# Recognition of a phage tail assembly protein by a nanobody

A surface that mixes nonpolar and charged groups poses a chemical problem: covering the first releases water favorably, while covering the second costs energy unless they find new partners. The largely helical site on this target, a phage tail assembly protein from Bacillales, set methionines and aliphatic residues among carboxylates and amides. Nothing here was measured; all structures were predicted, and every outcome was inferred from them.

Target sequence: MPALQKEATATTNDGLVITFKKPYPFEGKEYTEVNLSQLEQLSGEDMIETDRIFQSEGNFAPVPEMTFAYACILAARASDKPIEFFKGLPLKESVKLKNMVMGFLNN

Starting nanobody (VHH) sequence: QLQLVESGGGLVQAGGSMRLSCAASGTSPLLLIGWHRQAPGKQRELVAKIVRKMILYDDSVKGRFTISRDNTKNTVYLQMNSLKVEDTAVYYCAAVIFLNGFELYWGQGTQVTVSS

Folding the sequences together gives this model.
């Protein structure tokens, strides 16, 4: 019973890995997944820096956390992949990324 | 459908204090909570937000403003102390709700006027 209130990161294990429907080619390799478990390790400093990068890229949104651009920046900070890896994802995988990041930030 | 209703605004002397409240109609939990403000002739800007368990403040309000929430009342607060004339603005609360996806909602705003 107590798990319902204390599991702020209840989806962290399985919900922080995106599995691609088809192999994703990027820079001469093919990927079947990307692991964003490092989101758990990010701090307030990472949030501040993500906000700065978002603005420096010319993005304008009152709630950046709701955008794909923000998700890409944060995912790059939470992985060994560059931002271009995420920006180039097929649309279905991009929706998965955005929803995962939003789910993480709202828990 | 869902409404966010701000209250607590008004006229206050510089150096004074004021507490804003933002109550949600309905029982859905509020996510990605923040306060924004818009001064005359300026763009709406972030004042404070709660993301997961982290709180971020605009530099202009650090140490003077405190954002908080009461989940039992589905209400968000902004305590404003040491108010300055520059804090004069319409204050808006924002929150995200999960329904068929994440949806962003805004309140209608409450005027805060700080007189010298």

Numbering ran sequentially along each chain, not by an antibody scheme. In the starting binder, Leu31 and Leu32 of CDR1 met target Asn106. In CDR2, Lys49 formed salt bridges with target Asp51 and Glu65, while Val51, Arg52, Met54 and Leu56 covered the area around target Met47 and Leu105. Val96, Phe102 and Leu104 of CDR3, with framework Trp106, addressed the regions around target Val63 and Met102.

Each design was made from the best so far, the incumbent, and compared with it. All edits were to the binder.

## CDR1 and CDR3 around target Val63 and Asn106

Changing leucine 32 to lysine made the design rank far worse. Leucine had rested against target Glu65 and Asn106, whereas the variant could not be placed reliably. Despite the nearby carboxylate, the position probably needed nonpolar bulk more than a charge.

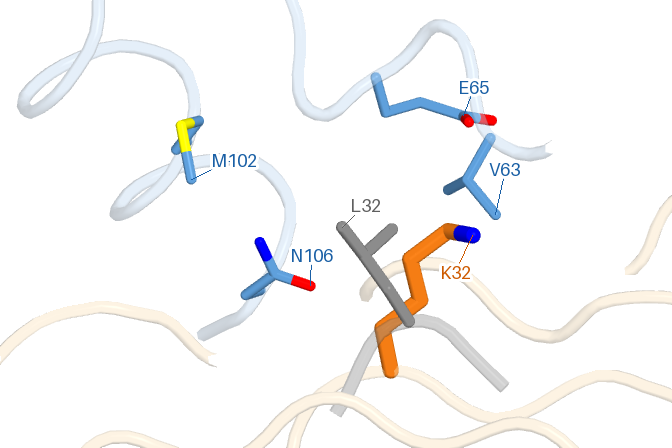
Leucine 32 to lysine near target Glu65 and Asn106, with the old side chain gray, the new one orange and target residues blue. Dashes in these pictures mark polar contacts in a single prediction; the text follows the consensus of the predictions, so the two can differ.

With leucine 104 to proline, the modelled interface deteriorated. Leucine had touched target Val63, and proline reached Pro62 and Met66 as well. The binder shifted, however, gaining some contacts but losing those of its Leu31, Leu32 and Met54 with target Asn106, Glu65 and Ser43, respectively. Proline's constrained backbone may have caused this unfavorable trade.

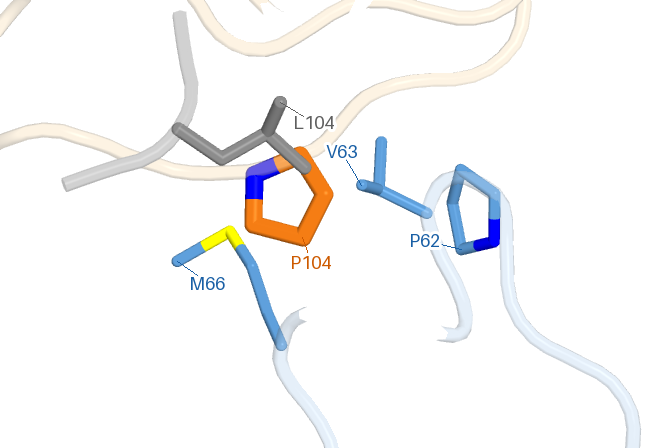
Leucine 104 to proline beside target Pro62, Val63 and Met66.

The edit of leucine 104 to tyrosine ranked far worse. No dependable arrangement of the complex emerged, which suggested that a large ring with a polar tip fitted poorly where leucine had met target Val63.

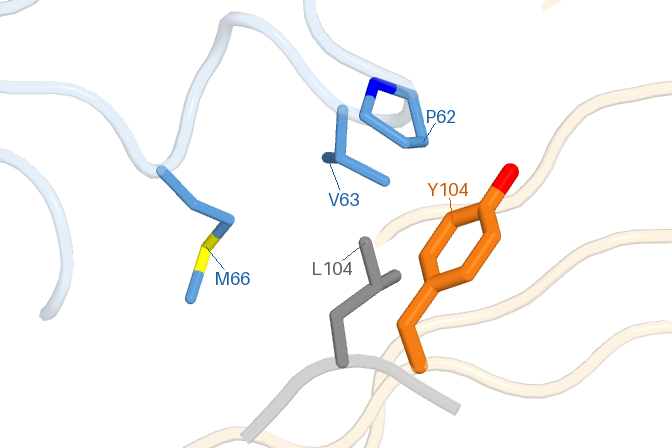
Leucine 104 to tyrosine beside target Pro62, Val63 and Met66.

After phenylalanine 102 to asparagine, the modelled interface deteriorated sharply. The ring had lain across target Met102, Gly103 and Asn106, and without it the binder's placement became uncertain. Glycine leaves a flat opening on a helix, which a small amide presumably could not cover.

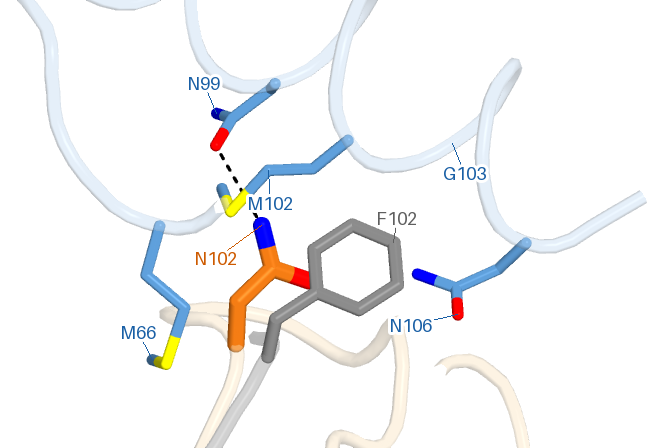
Phenylalanine 102 to asparagine opposite target Met102, Gly103 and Asn106.

## CDR1 and CDR2 from target Gly44 to Asn106

A design combining leucine 31 to asparagine with methionine 54 to phenylalanine ranked better and became the incumbent. Asn31 kept the contact with target Asn106. Phe54 retained methionine's contacts with target Ser43 and Met47 and added Gly44, plausibly because a flat ring suited the exposed backbone there. Binder Leu104 also reached target Met66. This comparison alone could not divide the credit between the edits.

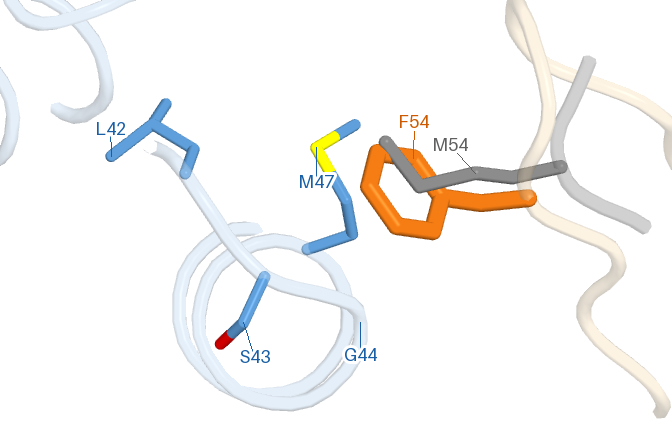
Methionine 54 to phenylalanine against target Ser43, Gly44 and Met47.

Valine 51 to phenylalanine caused a large deterioration in the modelled interface. Valine had fitted against target Met47 and Leu105, but the variant found no convincing position. Although those neighbors were nonpolar, they probably left too little room for a ring.

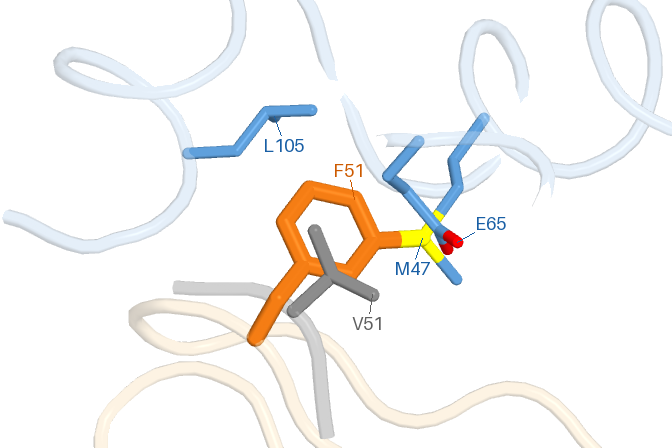
Valine 51 to phenylalanine near target Met47, Glu65 and Leu105.

The design carrying leucine 32 to tryptophan ranked worse. In the incumbent, Leu32 touched target Glu65 and made a backbone hydrogen bond to Asn106. Tryptophan contacted target Val63 and Glu65 and hydrogen-bonded to the latter, while binder Gln43 met target Phe60. These additions apparently did not repay the lost bond or the cost of housing an indole.

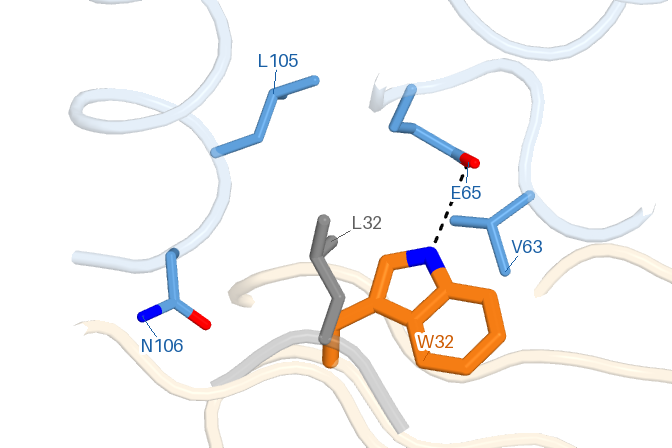
Leucine 32 to tryptophan among target Val63, Glu65, Leu105 and Asn106.

The modelled interface deteriorated with phenylalanine 54 to leucine. Where the ring had covered target Ser43, Gly44 and Met47, leucine only grazed them. Hydrophobicity without sufficient reach seemed inadequate here.

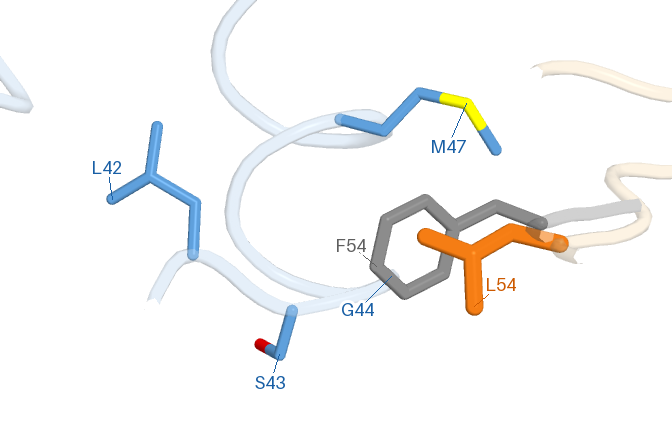
Phenylalanine 54 to leucine against target Ser43, Gly44 and Met47.

## The aromatic contacts and their neighbors

Together, leucine 32 to glutamine and phenylalanine 102 to leucine ranked far worse. The old residues had engaged target Glu65 and the helix bearing Gly103 and Asn106; the new pair gave no trustworthy complex. Added polarity, the missing ring or both could have been responsible.

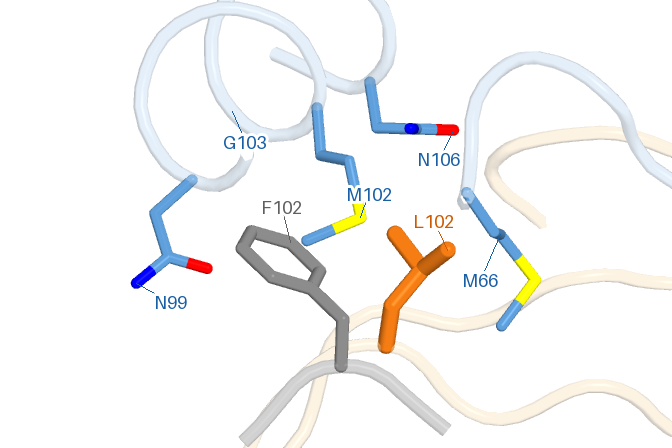
Phenylalanine 102 to leucine opposite target Met102, Gly103 and Asn106.

When phenylalanine 54 to leucine was paired with leucine 104 to lysine, the modelled interface deteriorated severely, leaving the binder's position unresolved. Leu54 alone had done less harm, so lysine probably added a penalty by bringing charge to target Val63 and Met66, where leucine had sat.

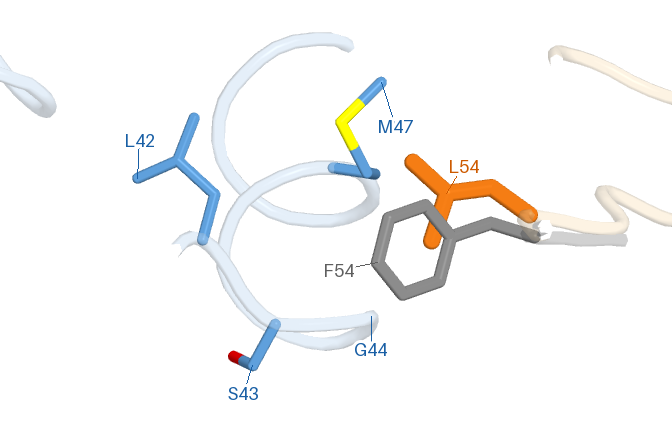
Phenylalanine 54 to leucine near target Ser43, Gly44 and Met47, with the variant laid onto the earlier design's pose.

Phenylalanine 102 to tyrosine left the ranking essentially unchanged, and the incumbent stayed. Tyrosine covered target Met102, Gly103 and Asn106 just as phenylalanine had. The shared ring appeared to be what mattered, with the hydroxyl merely tolerated.

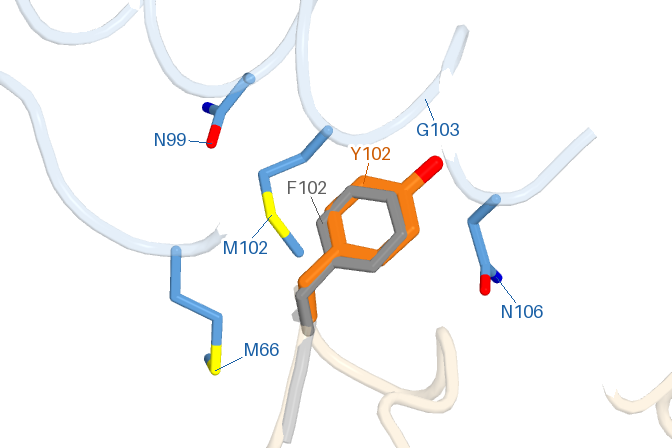
Phenylalanine 102 to tyrosine opposite target Met102, Gly103 and Asn106.

Leucine 104 to tyrosine, now made alongside Asn31 and Phe54, ranked worse. Tyrosine kept the contact with target Val63 but lost that with Met66. The setback was smaller than in the starting binder, though both results suggested that leucine matched this patch more closely.

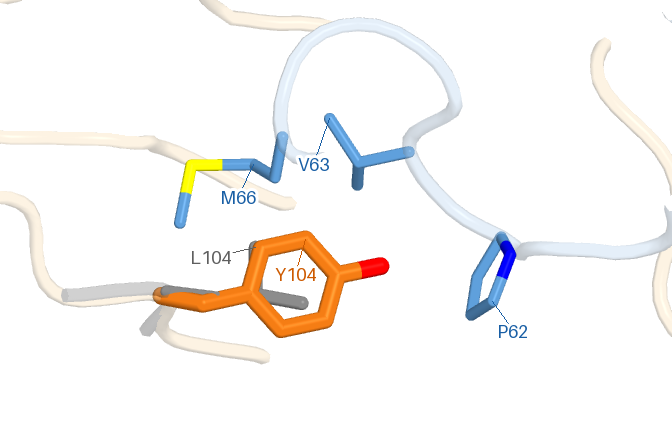
Leucine 104 to tyrosine near target Pro62, Val63 and Met66.

With leucine 32 to glutamine and phenylalanine 54 to arginine, the design ranked far worse. Nonpolar contacts at target Glu65 and around Gly44 gave way to an unreliable model. Both new side chains were costly to strip of water, a plausible cause, but their effects could not be separated.

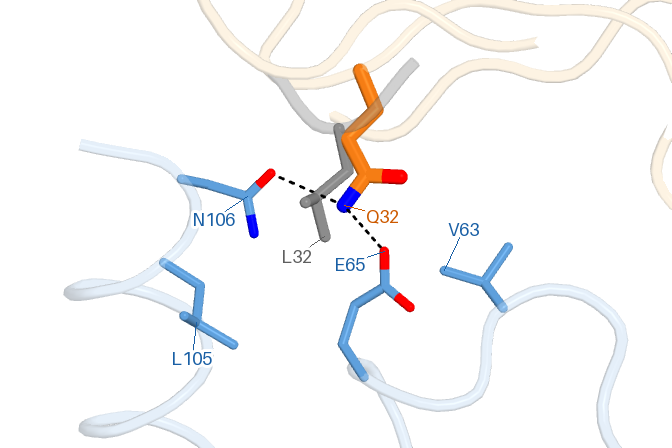
Leucine 32 to glutamine among target Val63, Glu65, Leu105 and Asn106.

## The CDR1 edge

Reverting asparagine 31 to leucine made no appreciable difference to the modelled interface, so Asn31 remained. Either residue lay against target Asn106. This pointed to Phe54 as the source of the earlier joint improvement.

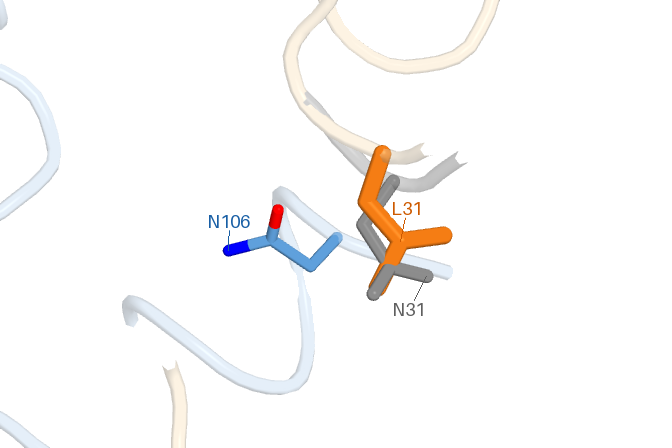
Asparagine 31 to leucine beside target Asn106.

Serine 28 to phenylalanine improved the modelled interface and was carried forward. Serine had made no consistent contact, whereas the ring reached target Leu4. Binder Pro29 also met Leu4, and binder Phe98 met target Ala3 and Leu4. A small nonpolar cluster seemed to have formed near the target's amino terminus.

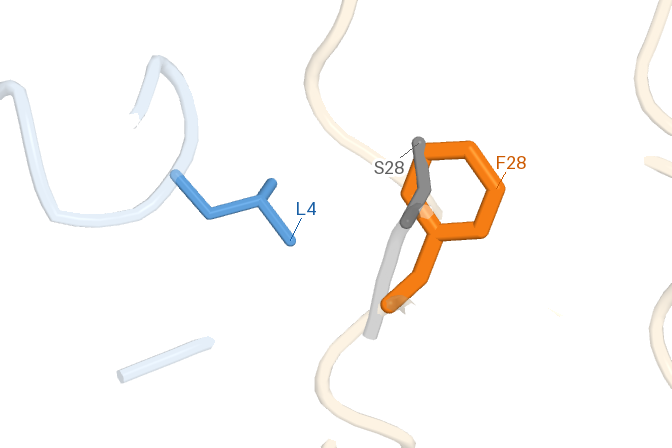
Serine 28 to phenylalanine beside target Leu4, with the old binder laid onto the new pose.

## Around target Glu65 and Met66

The design with valine 96 to isoleucine ranked better and replaced the incumbent. Valine had touched only target Met66; isoleucine also reached Val63, Glu65 and Met102, as though its extra carbon filled a gap. Binder Leu32 gained target Leu105, and binder Trp106 regained target Val63, although binder Pro29 and Phe98 lost their contacts near the target's amino terminus.

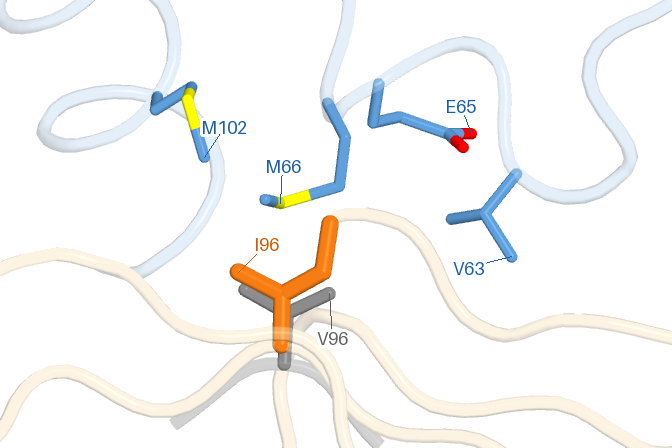
Valine 96 to isoleucine among target Val63, Glu65, Met66 and Met102.

Under lysine 49 to asparagine and phenylalanine 54 to valine, the modelled interface deteriorated greatly, and no credible placement remained. Neutral asparagine could not reproduce the salt bridges to target Asp51 and Glu65, and valine was probably too short to cover Ser43, Gly44 and Met47. Either loss may have dominated.

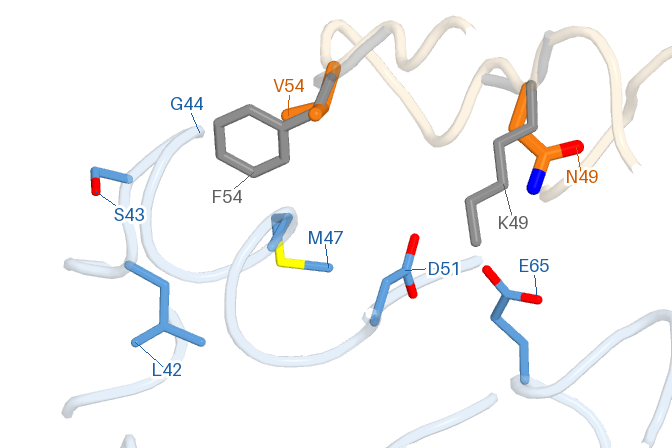
Lysine 49 to asparagine and phenylalanine 54 to valine near target Gly44, Met47, Asp51 and Glu65, with the variant laid onto the earlier design's pose.

## The whole interface

The best design of the series carried serine 28 to phenylalanine, leucine 31 to asparagine, methionine 54 to phenylalanine and valine 96 to isoleucine. It ranked far better than the start, and its interface was predicted with confidence.

Final nanobody sequence: QLQLVESGGGLVQAGGSMRLSCAASGTFPLNLIGWHRQAPGKQRELVAKIVRKFILYDDSVKGRFTISRDNTKNTVYLQMNSLKVEDTAVYYCAAIIFLNGFELYWGQGTQVTVSS

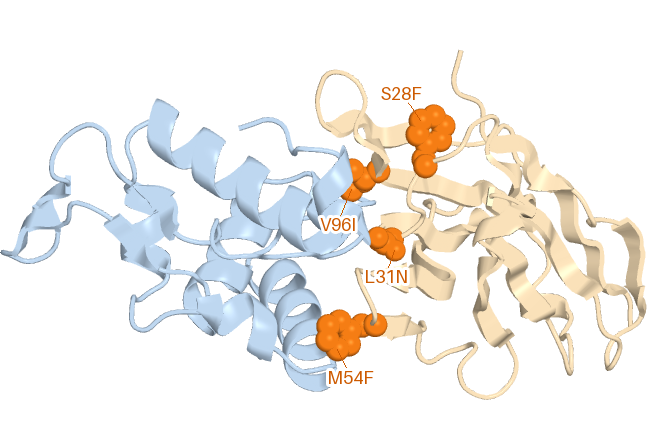
The final complex, with the target pale blue, the binder pale orange and the side chains that differ from the start as orange spheres.

The predictions favored aromatic rings over the target's helical glycines: phenylalanine at binder position 54 for Gly44, and phenylalanine or tyrosine at 102 for Gly103. Elsewhere they favored closely sized aliphatic residues, namely binder Leu32, Val51, Ile96 and Leu104. Position 31 accepted leucine or asparagine. Phenylalanine helped at 28, although it was not among the final design's clear contacts, so its lasting role was uncertain.

The favored model also answered the target's carboxylates, pairing binder Lys49 with Asp51 and Glu65, and binder Arg52 with Glu40. Arg52 further hydrogen-bonded to the backbone of target Phe104, Leu105 and Asn107, while binder Leu56 and Trp106 extended the nonpolar cover. None of these binder residues was edited alone, so their importance was inferred mainly from their contacts.

The predictions disfavored large rings at binder positions 32, 51 and 104, lysine at 32, proline at 104, and smaller replacements for the rings at 54 and 102. Every design that put a charge or an amide at 32, 54, 102 or 104 ranked far worse, though several carried a second edit. As modelled, this target preferred rings on its flat patches, branched aliphatic groups in its tighter spaces, and positive charges that met its carboxylates without displacing nonpolar contacts.